Side-chain swaps in an antibody against a TfoX N-terminal domain-containing protein

The target is a TfoX N-terminal domain-containing protein from Pseudomonadota: MPLSPGFSDYVVELLAGLGRVEARRMFGGAGLFRDGVMFGVLLNDVVYFRVDDALQADLKAQGSEPWVYTRNDEAREMGYWRMPETAADDPDEAVDVARRSYAAAVKRKGDGVTKPKRTAAKKAPVKKAATVKSPAKARAKK

The starting antibody Fv, with heavy and light chains each numbered sequentially, is: VH: QITLKESGPTLVKPTQTLTLTCTVSGFSVSKYRVHWIRQPPGKALEWLGVIKRDGDGDYNAAFMSRLTITKDNSKNQVVLTMNNMDPVDTATYYCARPFTLRVSFAYWGQGTLVTVSS VL: DIQMTQSPSSLSASVGDRVTITCKASQDILNYLAWYQQKPGKAPKLLIYDASRLRTGVPDRFSGSGYGTDFTFTISSLQPEDIATYFCQQDRKYPYTFGQGTKLEIK

Computed backbone of the complex, before any changes:
Amino acid sequence: MPLSPGFSDYVVELLAGLGRVEARRMFGGAGLFRDGVMFGVLLNDVVYFRVDDALQADLKAQGSEPWVYTRNDEAREMGYWRMPETAADDPDEAVDVARRSYAAAVKRKGDGVTKPKRTAAKKAPVKKAATVKSPAKARAKK
Amino acid sequence: QITLKESGPTLVKPTQTLTLTCTVSGFSVSKYRVHWIRQPPGKALEWLGVIKRDGDGDYNAAFMSRLTITKDNSKNQVVLTMNNMDPVDTATYYCARPFTLRVSFAYWGQGTLVTVSS
Amino acid sequence: DIQMTQSPSSLSASVGDRVTITCKASQDILNYLAWYQQKPGKAPKLLIYDASRLRTGVPDRFSGSGYGTDFTFTISSLQPEDIATYFCQQDRKYPYTFGQGTKLEIK
């Protein structure tokens, strides 16, 4: 499902206080990047942020939900949680959440962590950068 | 406590330029978009346009040739300018702000009726 | 432009009745649909956004449903203070457009 016209621009505007934020088209949506690190995902006009354990707990307490991807009737949590509605209405709060999300994304990239797996068996995997690419970029502007 | 209030002339002659000011409190126009919407008597609301955070505006194409929306961040004010007014432009004019990433207008000014008549 | 068509244009009902108003979009707007209440001489009041989500402070007798092009607004048990005009609005694409409204009266 493509994003609504102007949605990516609106989110980048909302997060301007974080610094240079870029939305890059990905299959079905967009990725939010700063300094080449993906810290967020835009899907179905919802903003999701990369989390660590502390941020996840705080967002859950605010009524946020994880991004869950279903394939072959199996649901997987992708390590991203929905931006709280209060943050959507408050640029300062949105930037504060995004700052924590970016820090979590940077730490995860530096630690070589892969996407969470559904199974309980855990191994130290080969380093992997989680990158999602959009097939094409289309913008409607005034 | 979020408030918006429209001010300006209530009577305008045909061909004249209308200037309306929206004064807001409880939020900063440097951080939030503000929209203008009008309602002709007994008719549907019409979206006119929006001023974005960076000062650029997006406009309804039906009005864009004669409509400008500007703002003054230091005064927390948004200004509508509409040229070449006609009696069909008689309407109540509102400024409004959405409260989510989608454009659902949660906060409205009280509105000001502008009559265009000779 | 996406046209928003409401039915009925006016409606008269008794206190306690279930009231249903429909809104049809000329194009797919997903769930990008809001419902407003407007009383004479007043600014519109947002009741429902994202087609079905109730704004905080709005009584739960108000509800909305729909996806795509066909949307329904319901008052489960009409109250005297619900006398108003009700209208829908799409926010999928510029220009954002509004239905012409349904005037609701109490018998």

All structures and binding outcomes here are computed, not measured.

If the starting design, our first reference, acquires R to Y at light position 92, which way does binding move? Upward, most likely. In CDR-L3, the arginine only grazes target S4 and P5, whereas the tyrosine rests against P5. An aromatic ring is a good partner for proline, which may explain the gain. This mutant becomes the reference.

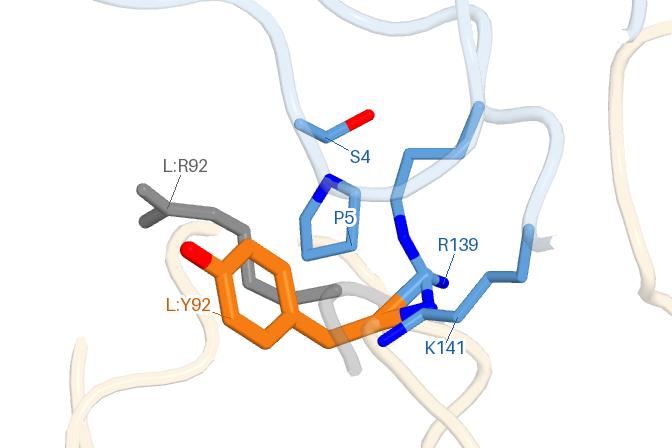
R to Y at light 92 near target S4, P5, R139 and K141, with the old side chain gray, the new one orange and target residues blue. Only one of the repeated predictions is pictured each time, with dashes for its possible hydrogen bonds; the discussion ignores those that don't recur across predictions.

Does G to T at heavy position 57, together with K to D at light position 93, raise binding? It is predicted to. Heavy 57, in CDR-H2, has no lasting target contact either way. In CDR-L3, the lysine brushes target P5 and K141, while the aspartate packs against P5 and forms a salt bridge with target R139. The pose shifts: heavy L101 gains target F7, and heavy T100 loses its hold on target Y10 and A88. An acid plausibly suits the target's basic tail, but neither swap is tested alone. Both carry forward.

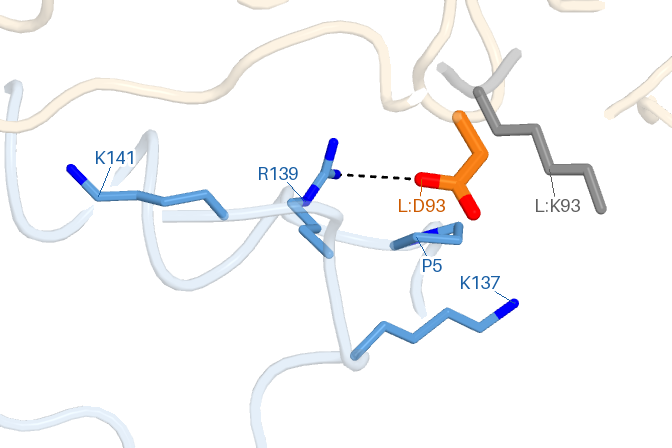
K to D at light 93, with target P5, K137, R139 and K141.

Is R to L at heavy position 53 likely to harm binding? Yes, it is predicted to. Both residues at this CDR-H2 site lie against target E13 and hydrogen-bond to it through their own backbone, but leucine cannot replace arginine's side-chain bond to the E13 backbone. The pose also moves, bringing light R53 near the like-charged target R82. Either effect could contribute, and the reference stands.

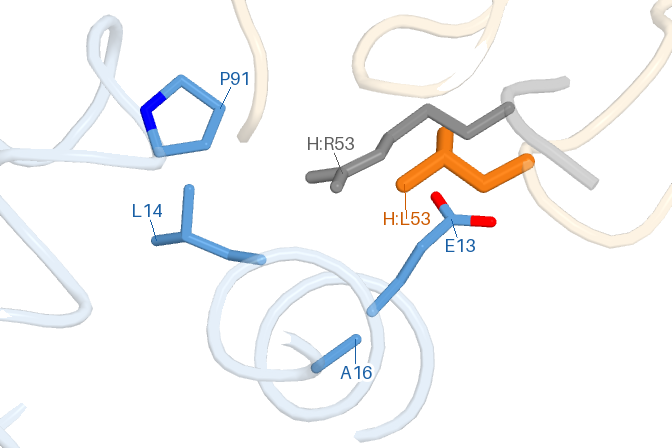
R to L at heavy 53, with target E13, L14, A16 and P91.

True or false: R to K at heavy position 97 makes the antibody a weaker binder? True, it is predicted to be far weaker. The CDR-H3 arginine forms a salt bridge with target D89, and the mutant cannot be placed reliably on the target. Lysine keeps the charge, so arginine's reach or its broad hydrogen-bonding tip probably matters. The arginine stays.

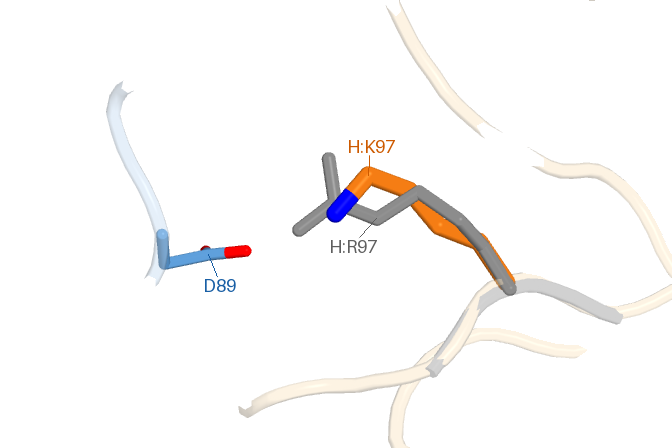
R to K at heavy 97 beside target D89, with the mutant laid onto the reference pose.

Suppose the reference takes D to E at light position 93: where does binding go? Sharply downward, most likely. The aspartate touches target P5 and pairs with R139; the glutamate does neither and merely skims target S134. In the shifted pose, light Y92 leaves target S4, heavy T100 loses a backbone hydrogen bond to target D89, and heavy K52 nears the like-charged target K137. Despite some new packing along the tail, the longer acid seems to fit poorly, and it is dropped.

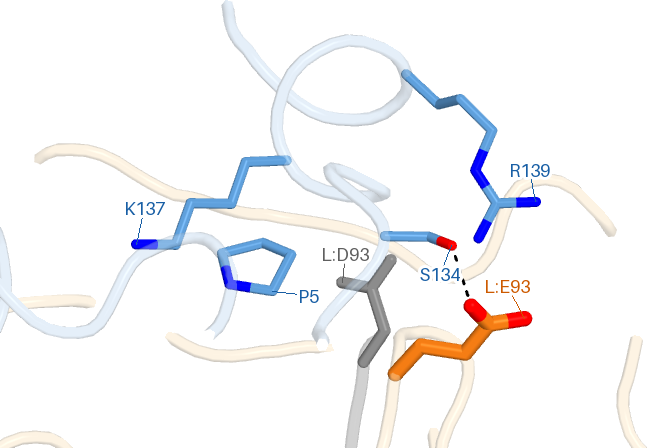
D to E at light 93, with target P5, S134, K137 and R139.

Does R to E at heavy position 33 raise binding? It doesn't; predicted binding falls steeply. This CDR-H1 arginine lies against target Y10 and E13 and forms a salt bridge with the latter. The mutant has no dependable pose, plausibly because one acid would now face another. The reference is unchanged.

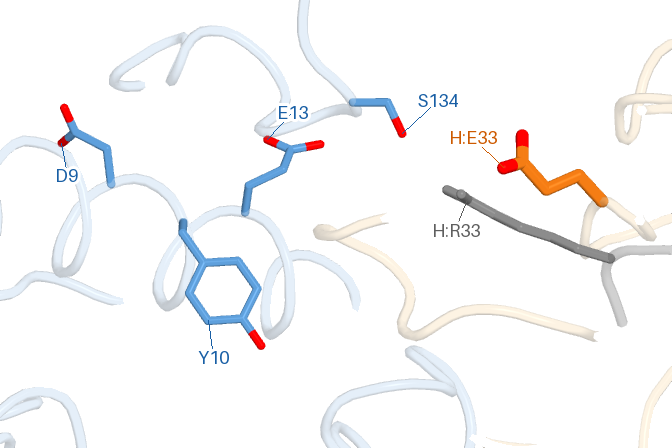
R to E at heavy 33, with target D9, Y10, E13 and S134.

Is R to K at heavy position 102, combined with Y to D at light position 92, likely to hurt binding? Yes, the predicted harm is large. Heavy R102, in CDR-H3, hardly reaches target Y10, while light Y92 sits against target S4 and P5. Losing that ring could be costly, but the mutant's placement is uncertain and the blame cannot be divided. Neither swap is kept.

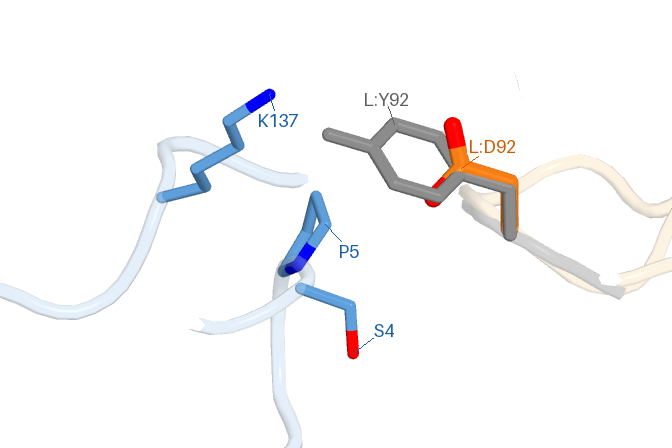
Y to D at light 92 near target S4, P5 and K137, with the mutant laid onto the reference pose.

True or false: Y to I at heavy position 32 weakens binding? True, and by a wide predicted margin. The CDR-H1 tyrosine covers target D89 and P91 and hydrogen-bonds to the D89 backbone. Isoleucine has neither ring nor hydroxyl, which may be why no convincing pose emerges. The tyrosine remains.

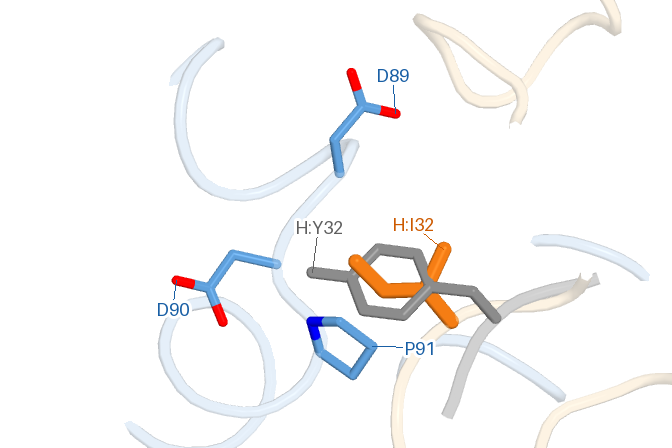
Y to I at heavy 32, with target D89, D90 and P91.

If the reference acquires R to W at heavy position 102, which way does binding move? Far downward, most likely. The arginine only brushes target Y10, and the mutant has no trustworthy pose, so the contacts do not explain the size of the loss. The swap is set aside.

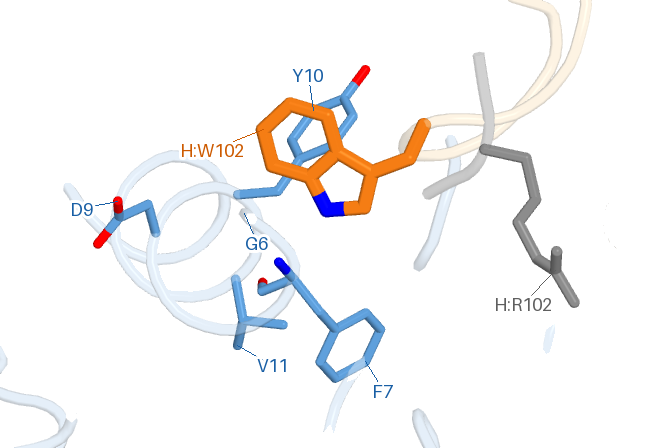
R to W at heavy 102 near target F7, D9, Y10 and V11, with the mutant laid onto the reference pose.

Does Y to K at light position 32 raise binding? It does, and the predicted gain is large. The CDR-L1 tyrosine touches target S4 and D45 and hydrogen-bonds to D45. Lysine still lies against D45 but now forms a salt bridge, suggesting that this acid prefers a charged partner. Meanwhile heavy T100 settles against target D89, and heavy L101 trades target A88 for the hydrophobic V11 and L14. This mutant becomes the reference.

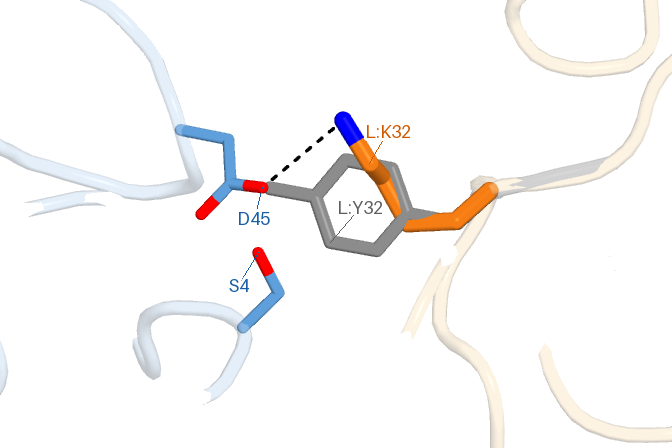
Y to K at light 32 near target S4 and D45, with the old binder laid onto the new pose.

Is T to V at heavy position 57 likely to be harmful? No, it is predicted to be neutral. Threonine grazes target A140, and the similarly sized valine grazes A140 and K141, so the hydroxyl seems dispensable. Heavy L101 gains a backbone hydrogen bond to target Y10 without evident benefit. The reference keeps threonine.

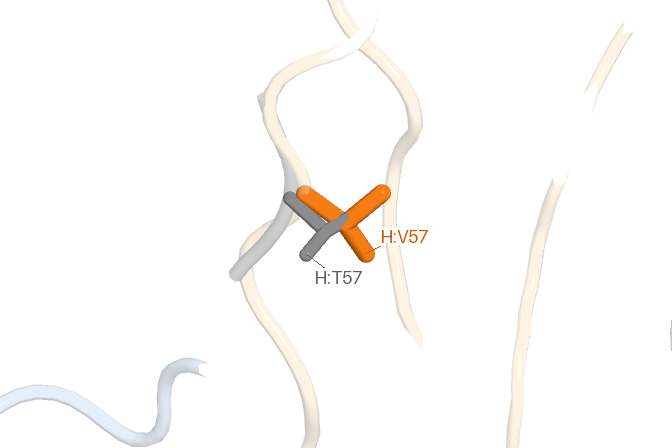
T to V at heavy 57, with no target residue close enough to draw.

True or false: Y to A at heavy position 32, plus R to N at heavy position 102, makes a weaker binder? True, much weaker in the prediction. The tyrosine bonds to the backbone of target D89 and rests on P91, and in the current reference the arginine forms a salt bridge with target E85. Neither replacement keeps a steady contact, and heavy T100 loosens from D89. New contacts from heavy K31 and light Y49 apparently cannot compensate. Either swap may be responsible, and both are discarded.

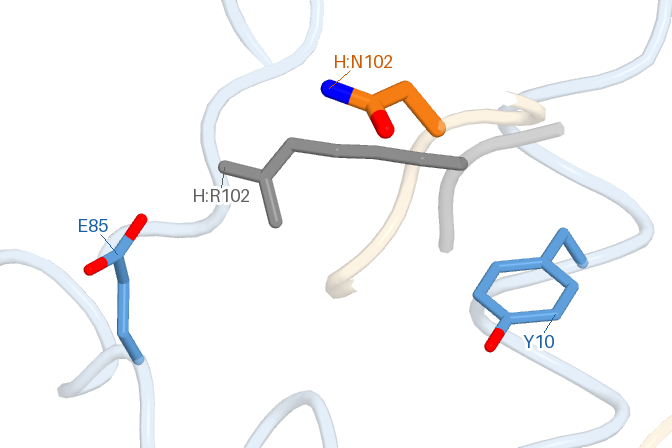
R to N at heavy 102, with target Y10 and E85.

Suppose the reference takes R to Y at heavy position 33: where does binding go? Steeply downward, most likely. Tyrosine still meets target Y10, but offers E13 a hydrogen bond in place of a salt bridge. Heavy R53 picks up a bridge to E13 while losing its backbone bond there, and heavy T100 and L101 lose some packing. As with glutamate, removing the positive charge appears costly, so arginine stays.

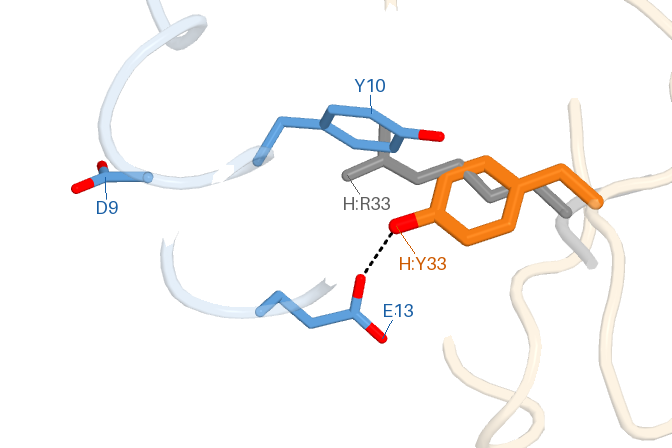
R to Y at heavy 33, with target D9, Y10 and E13.

Does D to Q at heavy position 58, together with D to E at light position 28, raise binding? It doesn't; predicted binding is about flat. Heavy 58, in CDR-H2, only skims target R139 and A140 in either form, and light 28, in CDR-L1, holds no steady contact before or after. Neither swap carries forward.

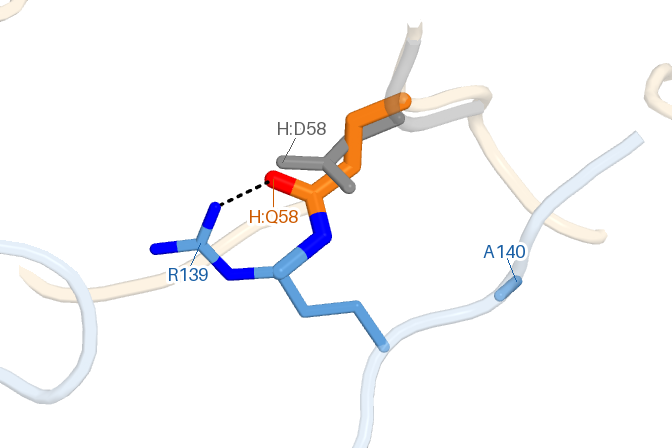
D to Q at heavy 58, with target R139 and A140.

Is D to Q at heavy position 58 likely to be harmful on its own? No, the prediction is neutral. The faint contact with target R139 and A140 fades at no apparent cost. This also argues against large opposing effects cancelling in the previous mutant. The reference stands.

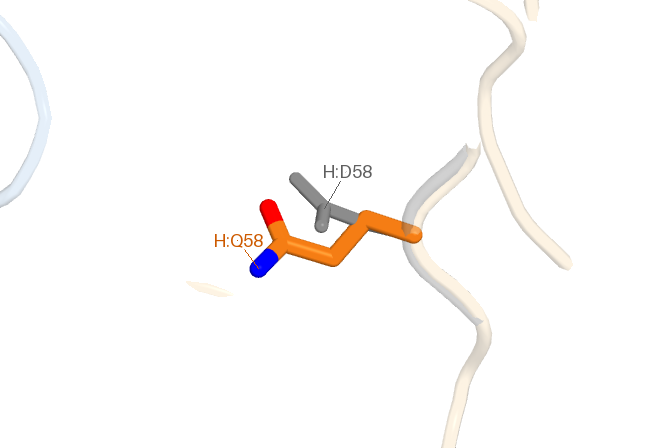
D to Q at heavy 58, with the old binder laid onto the new pose and no target residue near enough to draw.

True or false: F to M at heavy position 99, with R to L at heavy position 102, weakens binding? True, predicted binding drops. At heavy 99, in CDR-H3, both residues just brush target Y10 and D89. At heavy 102, leucine gives up the salt bridge to target E85 and scarcely reaches Y10. That loss is a plausible cause, though the swaps are not separated. Neither is kept.

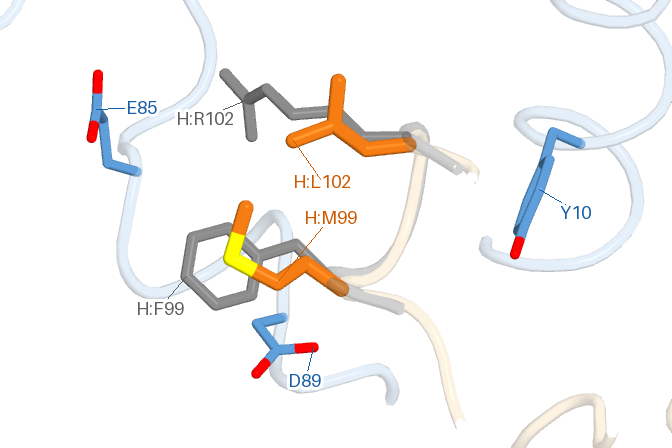
R to L at heavy 102 and F to M at heavy 99, with target Y10, E85 and D89.

The best design overall carries G to T at heavy 57, Y to K at light 32, R to Y at light 92 and K to D at light 93. Its interface is confidently modelled, and it is predicted to bind far better than the start.

Its sequence is: VH: QITLKESGPTLVKPTQTLTLTCTVSGFSVSKYRVHWIRQPPGKALEWLGVIKRDGDTDYNAAFMSRLTITKDNSKNQVVLTMNNMDPVDTATYYCARPFTLRVSFAYWGQGTLVTVSS VL: DIQMTQSPSSLSASVGDRVTITCKASQDILNKLAWYQQKPGKAPKLLIYDASRLRTGVPDRFSGSGYGTDFTFTISSLQPEDIATYFCQQDYDYPYTFGQGTKLEIK

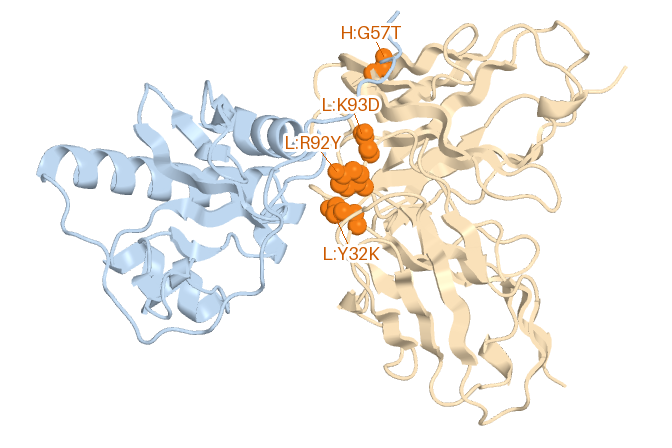
The whole final complex, with the target pale blue, the binder pale orange and side chains that differ from the start as orange spheres.

Against this target, the predictions favor positive side chains facing its acids: lysine at light 32 for target D45, and arginines at heavy 33, 97 and 102 for target E13, D89 and E85 respectively. They also favor arginine at heavy 53, which bonds to the E13 backbone. Heavy K31 and light R53 add modelled bridges to target D92 and E85, though neither is varied.

Alongside these charges, the favored design uses tyrosines against prolines, with heavy Y32 on target P91 and light Y92 on target S4 and P5. Heavy T100 and L101, also unvaried, supply close packing, the leucine against target F7, Y10, V11 and L14. At light 93 the short aspartate is preferred to glutamate, although its bridge to target R139 is absent from the final model.

Heavy 57, heavy 58 and light 28 tolerate the modest swaps tried. The predictions discourage removing or reversing the charge of the key arginines, replacing heavy Y32 with an aliphatic residue, and assuming that equal charge means equal fit, since lysine at heavy 97 and glutamate at light 93 each bring a large predicted loss.